# Nanobody mutants against an ArsR family regulator

The target is a DNA-binding transcriptional regulator of the ArsR family, from Actinomycetes.

Target sequence: MTQHTATRDTAPGAPGPEASGAARCPADGTVPGQDGQDGQEVAELSPAVHAFLKALASPARQRVMLLFARGAELTVGQVAEATGLAQPRASEQLAELRRGGILTSRKDGKTVLHRADKRASAAALAELQAYLQHCC

Starting nanobody, numbered sequentially rather than by an antibody scheme: QVQLVESGGGVVQPGRSLRLSCAASGFISDVLLMGWYRQAPGKQRELVASIIVYVGTINYADSVKGRFTISRDNSKNTMYLQMNSLKPEDTAVYYCATYILRGRDYPAYWGQGTQVTVSS

The predicted pose of the binder on its target:
């Protein structure tokens, strides 16, 4: 592993592990402390962080997300009822929140329950924070 | 164990106002959302306005934005819907509902409904 010591992952190394890759700010082109990380690219935000930000970028999805406070588990039908969205629309919003790592789902019999994914959200947020602190 | 009682419905002419009240009693804790819903004859129940309680975020159906205002009086456990500029298409039975977190479950409690009729 080049591969060794660092990357945007992922890579020196390829996979997208938890926010372990050091982020680099592409905005100014200078990368302090890059010496020990030869070949480490000034990286874009990871795919996980990008999906997280995309999922959060909608006021409608923000309102949906707030329903999942304090460990609530909801079906698509419950989200649709609580928000006034049509079921297909609610399903789209939930799918985007799952892709962004904000929600996860599980089956309970024939029912799919959604809930907040606190671990994935915290990881994305930590990676974003590290990126901004390093570059900005 | 949560009881909701709506009041304030009636028959009014188009353009007039009504204020609905929803008094909540019983074991009220961990309220996630409070809202007003309506059901017109032959139609499905639809959201009118809601508050996500712990952050105060309010949502309105597009058909009522700018005309209806939801509010709460926490000291009385009461929710209100001020309905201005009423139209015949606002005619419906109006229900208040509260969604309360019980463990991981999200049960909804509903009032019995109050009729609002807007006609000339």
């Amino acid at each position: 592993m080049t591969q060794h010591t660092a990357t945007r992952d992922t890579a020196p190394g390829a996979p997208g592990p938890e926010a372990s890759g050091a982020a680099r700010c592409p905005a100014d082109g200078t990368v302090p402390g890059q010496d020990g990380q030869d070949g480490q690219e000034v990286a874009e935000l990871s795919p996980a962080v990008h999906a997280f930000l995309k999922a959060l970028a909608s006021p409608a999805r923000q309102r949906v997300m707030l329903l999942f406070a304090r460990g609530a588990e909801l079906t698509v039908g419950q989200v649709a009822e609580a928000t006034g969205l049509a079921q297909p629309r609610a399903s789209e919003q939930l799918a985007e929140l799952r892709r962004g790592g904000i929600l996860t789902s599980r089956k309970d019999g024939k029912t799919v329950l959604h809930r907040a994914d606190k671990r994935a959200s915290a990881a994305a947020l930590a990676e974003l924070q590290a990126y901004l602190q390093h570059c900005c | 164990q949560v009881q909701l009682v709506e009041s304030g419905g009636g028959v009014v002419q188009p353009g007039r106002s009504l204020r609905l009240s929803c008094a909540a009693s019983g074991f009220i804790s961990d309220v996630l959302l409070m809202g007003w819903y309506r059901q017109a004859p032959g139609k499905q129940r639809e959201l009118v306005a809601s508050i996500i309680v712990y952050v105060g975020t309010i949502n309105y159906a597009d058909s009522v934005k700018g005309r209806f205002t939801i509010s709460r009086d926490n000291s009385k456990n009461t929710m209100y819907l001020q309905m201005n500029s009423l139209k015949p298409e606002d005619t419906a039975v109006y229900y208040c509902a509260t969604y309360i977190l019980r463990g991981r479950d999200y049960p909804a409690y509903w009032g019995q409904g109050t009729q609002v009729t807007v006609s000339s």

Nothing here is measured; all structures and effects on binding are computed predictions.

## 1. Tyrosine 99 to phenylalanine

The starting nanobody is the first template, and its Tyr99, in CDR3, hydrogen-bonds to target Glu81. Does phenylalanine make the binder less sticky?

Yes, it is predicted to be less sticky, and no reliable pose emerges. Phenylalanine lacks the hydroxyl, which may help steady this particular template.

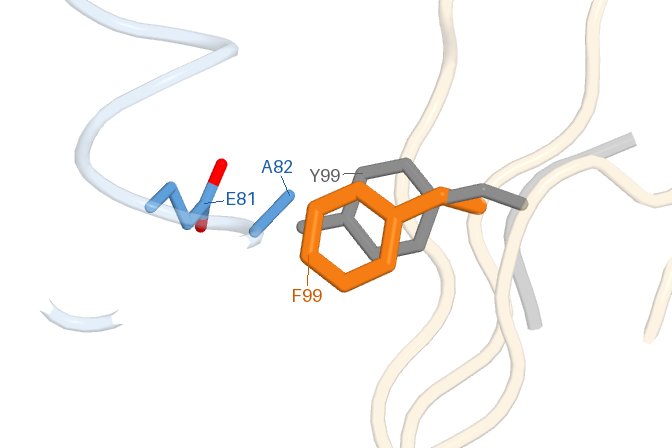
Tyrosine 99 (gray) to phenylalanine (orange), with target Glu81 and Ala82 (blue). Dashes in these pictures mark polar contacts in a single prediction; the text follows the consensus of the predictions, so the two can differ.

## 2. Leucine 33 to arginine

Leu33, in the binder's CDR1, only grazes target Leu67 and Ala82. What is the likely effect of arginine?

Likely a large loss in predicted binding. The mutant cannot be placed with confidence, perhaps because a long, charged side chain fits poorly beside these nonpolar residues.

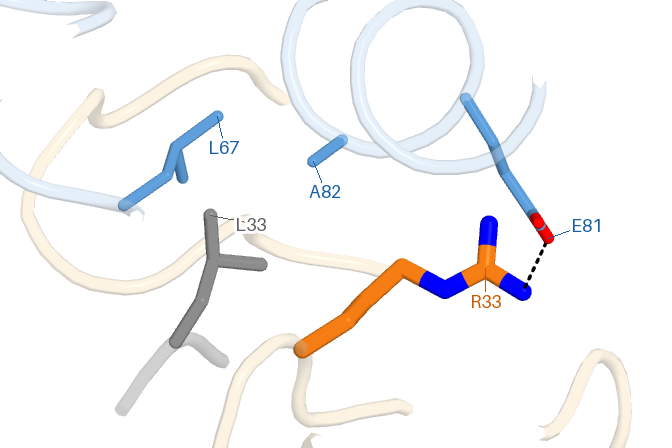
Leucine 33 to arginine, with target Leu67, Glu81 and Ala82.

## 3. Isoleucine 52 to serine

Ile52, in CDR2, rests against target Leu66. What verdict would you give serine?

Unfavourable; computed binding drops sharply, and the pose becomes uncertain. Small, polar serine probably leaves a greasy spot on the target's helix uncovered.

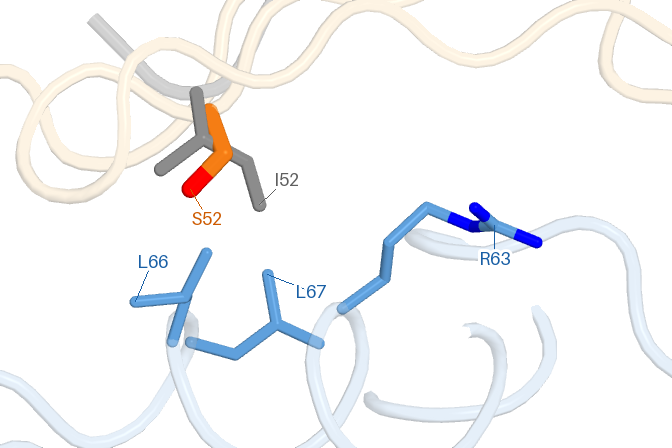
Isoleucine 52 to serine, laid onto the template's pose, with target Arg63, Leu66 and Leu67.

## 4. Arginine 104 to glutamine

Arg104, in CDR3, lies against target Glu73, forming a salt bridge and a backbone-to-backbone hydrogen bond, though target Arg106 puts a like charge nearby. What would you expect from glutamine?

Expect much weaker binding, with no dependable pose. Neutral glutamine cannot form the salt bridge, which presumably costs more than easing the repulsion saves.

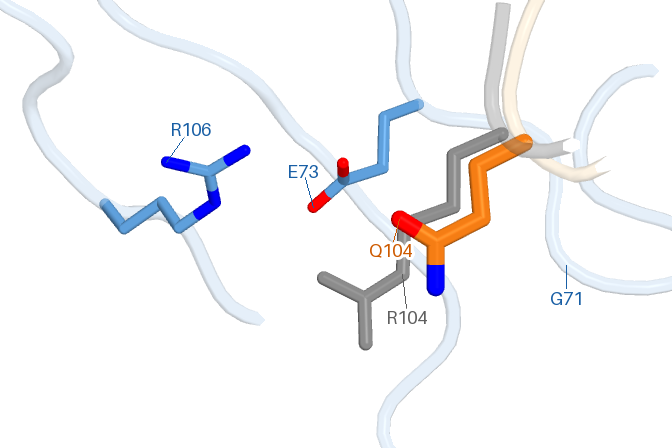
Arginine 104 to glutamine, with target Gly71, Glu73 and Arg106.

## 5. Tyrosine 99 to leucine

The template still has Tyr99, hydrogen-bonded to target Glu81. Does leucine loosen the binder's hold?

Yes, the predicted hold is far weaker, and no convincing complex forms. Leucine removes the ring as well as the hydroxyl, and its branched shape may be a poor substitute for a flat face.

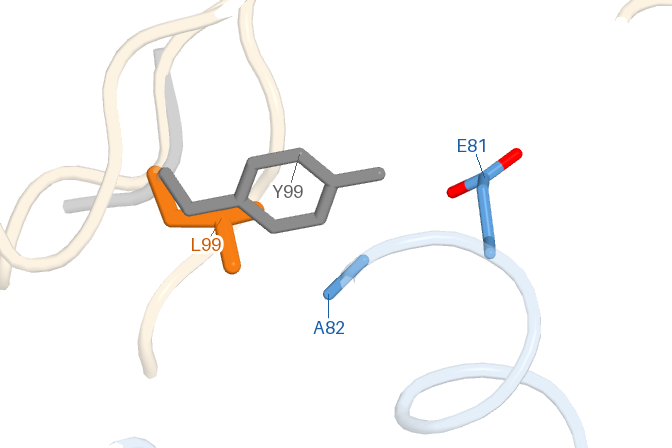
Tyrosine 99 to leucine, laid onto the template's pose, with target Glu81 and Ala82.

## 6. Valine 55 to tryptophan

Val55, in CDR2, sits against target Leu66. What is tryptophan likely to do?

A large loss in binding is predicted, and the binder's placement is unclear. Both residues are hydrophobic, so the trouble is plausibly the bulk of the indole.

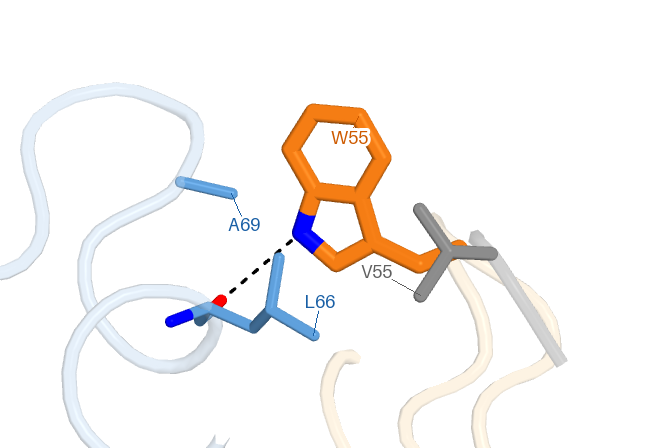
Valine 55 to tryptophan, with target Leu66 and Ala69.

## 7. Glycine 103 to alanine

Gly103, in CDR3, makes no consistent contact with the target. How would you judge alanine?

Unfavourable; modelled binding falls steeply, leaving no trustworthy pose. Contacts do not explain this, but the loop may need a backbone shape that glycine adopts most easily.

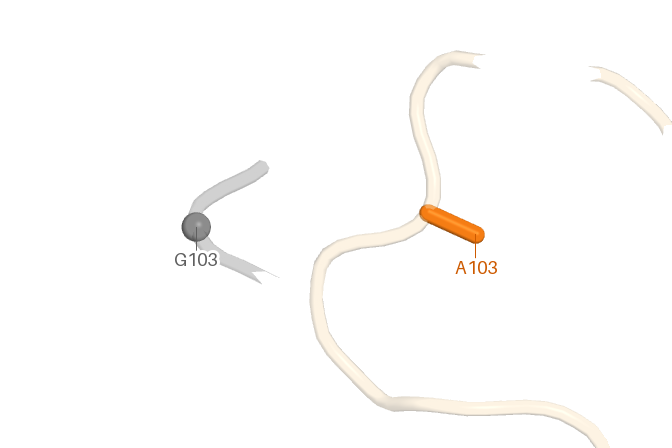
Glycine 103 to alanine, laid onto the template's pose, with no target residue near enough to draw.

## 8. Tyrosine 54 to valine

Tyr54, in CDR2, hydrogen-bonds to the backbone of target Leu66 and leans on target Ala69. What would you expect with valine?

Expect weaker binding. The pose is too uncertain to assign contacts, though valine probably lacks the ring's reach and surface. The starting nanobody remains the template.

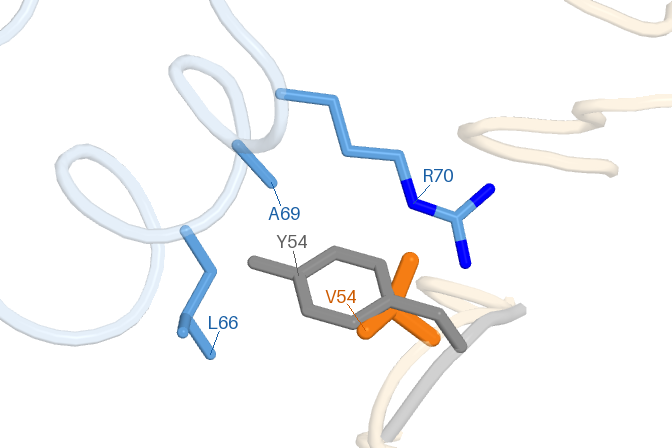
Tyrosine 54 to valine, with target Leu66, Ala69 and Arg70.

## 9. Tyrosine 106 to leucine

The binder's Tyr106, in CDR3, presses on target Leu74. Is the leucine mutant less sticky?

No, it is predicted to be far stickier, and it becomes the template. Leu106 still meets target Leu74, while binder Tyr37 loses its hydrogen bond to the backbone of target Glu81. These contacts do not account for the gain; a smaller side chain may simply let CDR3 seat more comfortably.

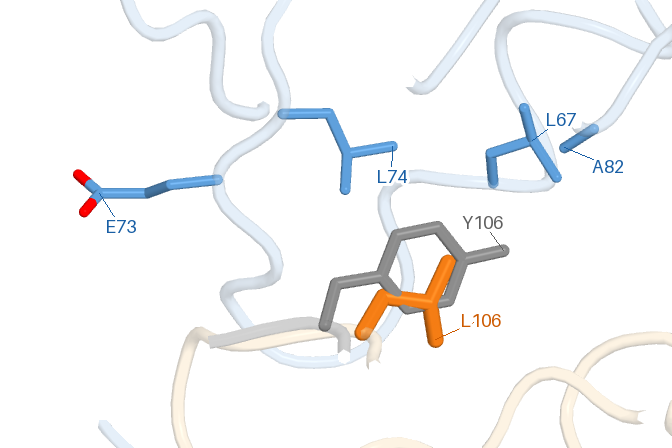
Tyrosine 106 to leucine, with target Leu67, Glu73, Leu74 and Ala82.

## 10. Glycine 103 to glutamine

In the new template, Gly103 just brushes target Arg70. What is the likely effect of glutamine?

Likely a loss in computed binding. Gln103 makes only glancing contact with target Gly71. As with alanine, adding a side chain may strain the loop for little return.

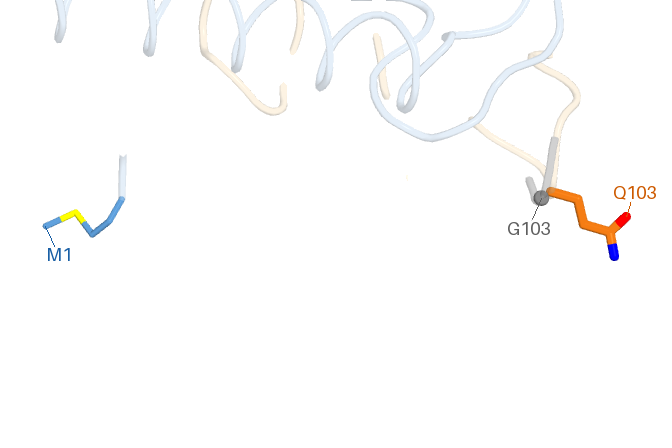
Glycine 103 to glutamine, with target Met1.

## 11. Tyrosine 99 to leucine

With Leu106 in place, binder Tyr99 hydrogen-bonds to target Glu81 and also lies against target Ala82. What verdict does leucine earn in this setting?

Unfavourable; predicted binding goes far down, again without a credible pose. The same result in two templates suggests that this site needs a ring.

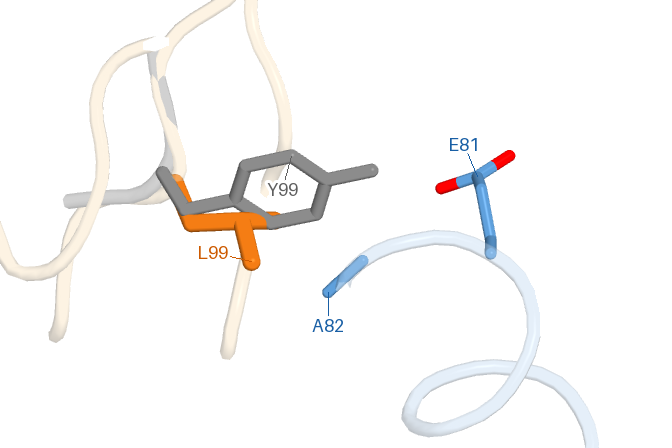
Tyrosine 99 to leucine, laid onto the template's pose, with target Glu81 and Ala82.

## 12. Tyrosine 54 to leucine

Binder Tyr54 still touches target Ala69 and hydrogen-bonds to the backbone of target Leu66. What would you expect from leucine?

Expect much weaker binding. Leu54 merely skims target Ala69 and Arg70, and framework Leu47 loses contact with target Thr83. Taken with valine, this implies that hydrophobicity alone is not enough here.

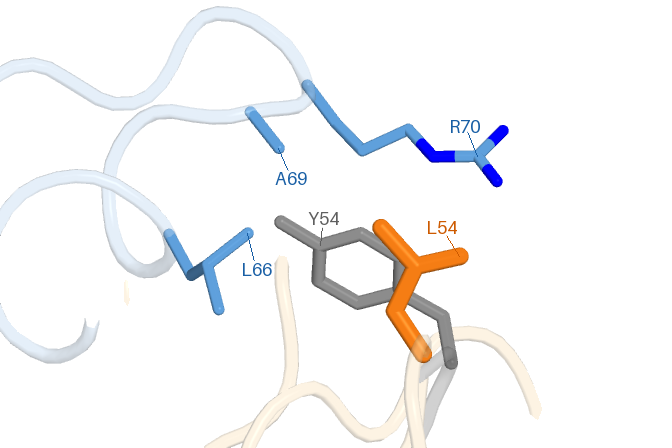
Tyrosine 54 to leucine, with target Leu66, Ala69 and Arg70.

## 13. Arginine 104 to tyrosine

Binder Arg104 retains its packing, salt bridge and backbone hydrogen bond with target Glu73, now near the like charge of target Arg115. Does tyrosine make the binder less sticky?

Yes, less sticky in the prediction. Tyr104 keeps the backbone bond and lies against target Gly71 and Glu73, while binder Tyr99 gains packing against target Glu81. The extra contact apparently cannot replace the positive charge.

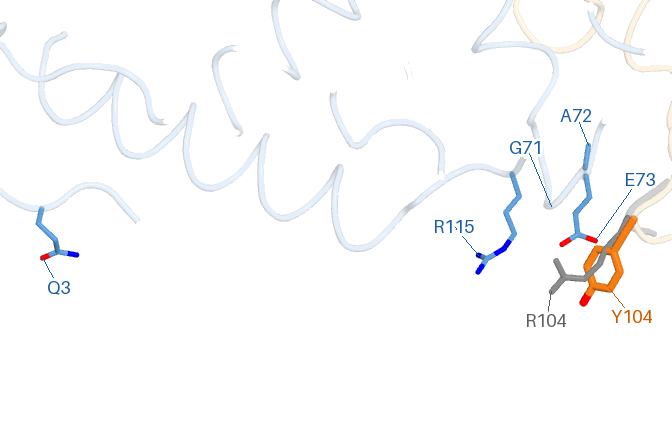
Arginine 104 to tyrosine, with target residues including Gly71, Glu73 and Arg115.

## 14. Tyrosine 99 to phenylalanine

In the Leu106 template, Tyr99 hydrogen-bonds to target Glu81 and touches target Ala82. What is the likely effect of phenylalanine?

Likely a gain in predicted binding, and this mutant becomes the template. Phe99 lies against both target residues, and new hydrogen bonds join binder Asp105 to target Gln78 and binder Trp110 to target Glu81. These may more than repay the lost hydroxyl. The same mutation hurts the starting nanobody, so its value depends on the surrounding sequence.

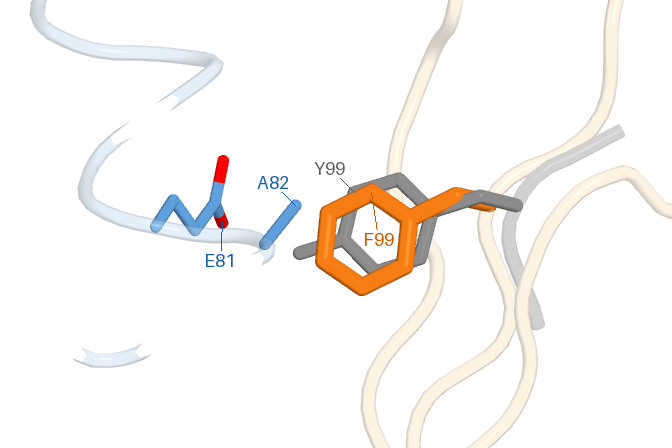
Tyrosine 99 to phenylalanine, with target Glu81 and Ala82.

## 15. Isoleucine 52 to leucine

Binder Ile52 still rests on target Leu66. What verdict would you give its isomer?

Neutral; modelled binding is about flat, so isoleucine stays. Leu52 keeps the contact, while binder Leu33 settles against target Ala82 and binder Leu47 leaves target Thr83. Given the serine result, nonpolar bulk seems to matter more than branching.

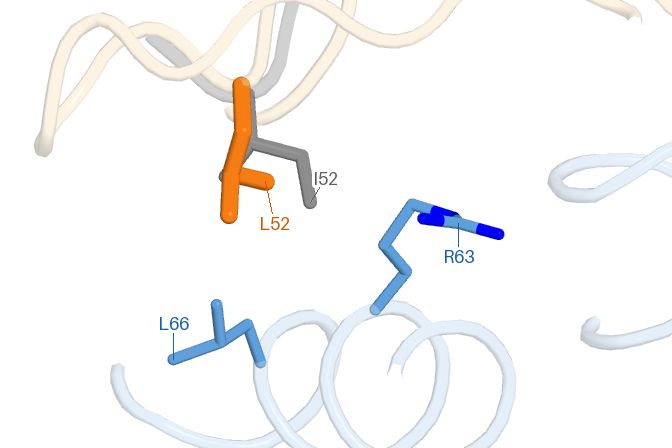
Isoleucine 52 to leucine, with target Arg63 and Leu66.

## 16. Tyrosine 54 to phenylalanine

Binder Tyr54 contacts target Ala69 and hydrogen-bonds to the backbone of target Leu66. What would you expect from phenylalanine?

Expect roughly unchanged binding; the template keeps tyrosine. Phe54 gives up the hydrogen bond but lies against target Ala69 and Arg70. Since valine and leucine both fare worse, the aromatic ring appears to be the important part.

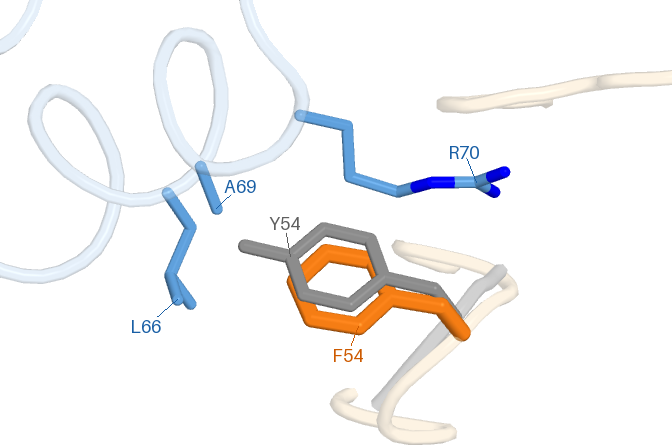
Tyrosine 54 to phenylalanine, with target Leu66, Ala69 and Arg70.

## 17. Threonine 57 to aspartate

Thr57, in CDR2, hardly reaches target Leu66. Does aspartate make the binder less sticky?

No, it is predicted to be stickier, and the mutation joins the template. Asp57 forms a salt bridge with target Arg63, and binder Val55 regains its contact with target Leu66. Binder Asn59 loses a hydrogen bond to target Arg63 and binder Leu101 parts from target Ala72, but the charge pairing probably outweighs these losses.

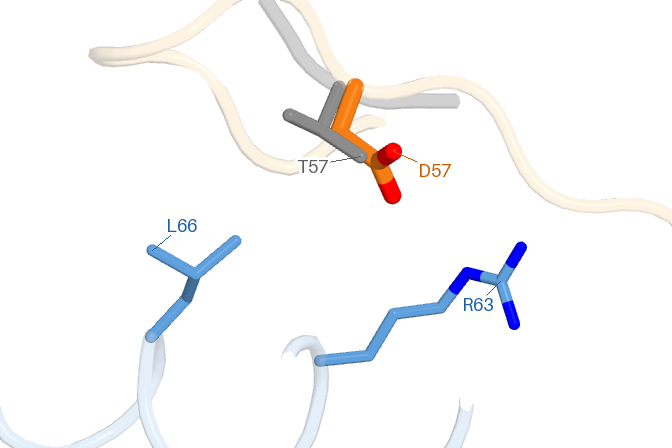
Threonine 57 to aspartate, with target Arg63 and Leu66.

## 18. Phenylalanine 99 to tryptophan

Binder Phe99 lies against target Glu81 and Ala82. What is the likely effect of tryptophan?

Likely a large loss in computed binding, so phenylalanine stays. Trp99 touches the same residues, binder Arg45 gains a salt bridge to target Glu81, and binder Leu101 returns to target Ala72. However, binder Tyr37, Val55 and Arg104 lose their packing against target Ala82, Leu66 and Gly71, respectively. The larger ring may shift the whole interface.

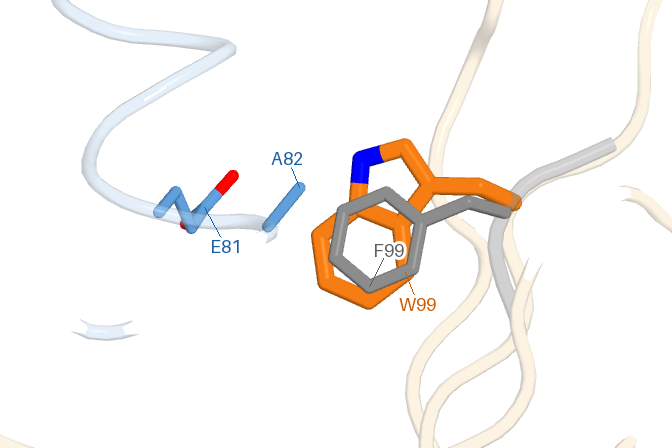
Phenylalanine 99 to tryptophan, with target Glu81 and Ala82.

## What this target wants from a binder

The best design combines tyrosine 106 to leucine, tyrosine 99 to phenylalanine and threonine 57 to aspartate. Its interface is confidently modelled, and its predicted binding is far better than the starting nanobody's.

Best sequence: QVQLVESGGGVVQPGRSLRLSCAASGFISDVLLMGWYRQAPGKQRELVASIIVYVGDINYADSVKGRFTISRDNSKNTMYLQMNSLKPEDTAVYYCATFILRGRDLPAYWGQGTQVTVSS

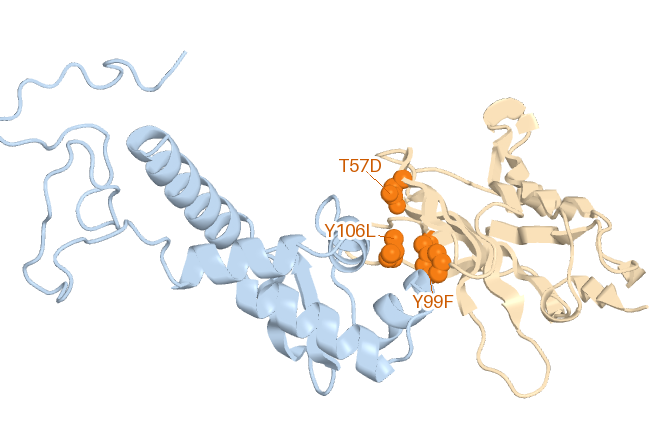
The final complex, with the target pale blue, the binder pale orange and the mutated side chains as orange spheres.

Around target Arg63 to Arg70, the predictions favour a CDR2 with a medium aliphatic residue at 52, an aromatic ring at 54, compact valine at 55 and aspartate at 57 to pair with target Arg63. Binder Asp30 adds a modelled salt bridge to target Arg70, though no mutant tests it.

Along the target loop from Gly71 to Leu74, they favour a CDR3 with glycine at 103, arginine at 104 and leucine at 106. Binder Arg104 keeps its backbone bond to target Glu73 in the final model but shows no salt bridge, so charge may be only part of its value. Against target Glu81 and Ala82, they favour a six-membered aromatic ring at binder position 99, preferably phenylalanine once Leu106 is present, with framework Tyr37 and Trp110 sharing that patch.

The predictions argue against arginine at binder position 33, serine at 52, valine or leucine at 54, tryptophan at 55, and leucine or tryptophan at 99. They also disfavour adding a side chain at 103 or exchanging Arg104 for glutamine or tyrosine.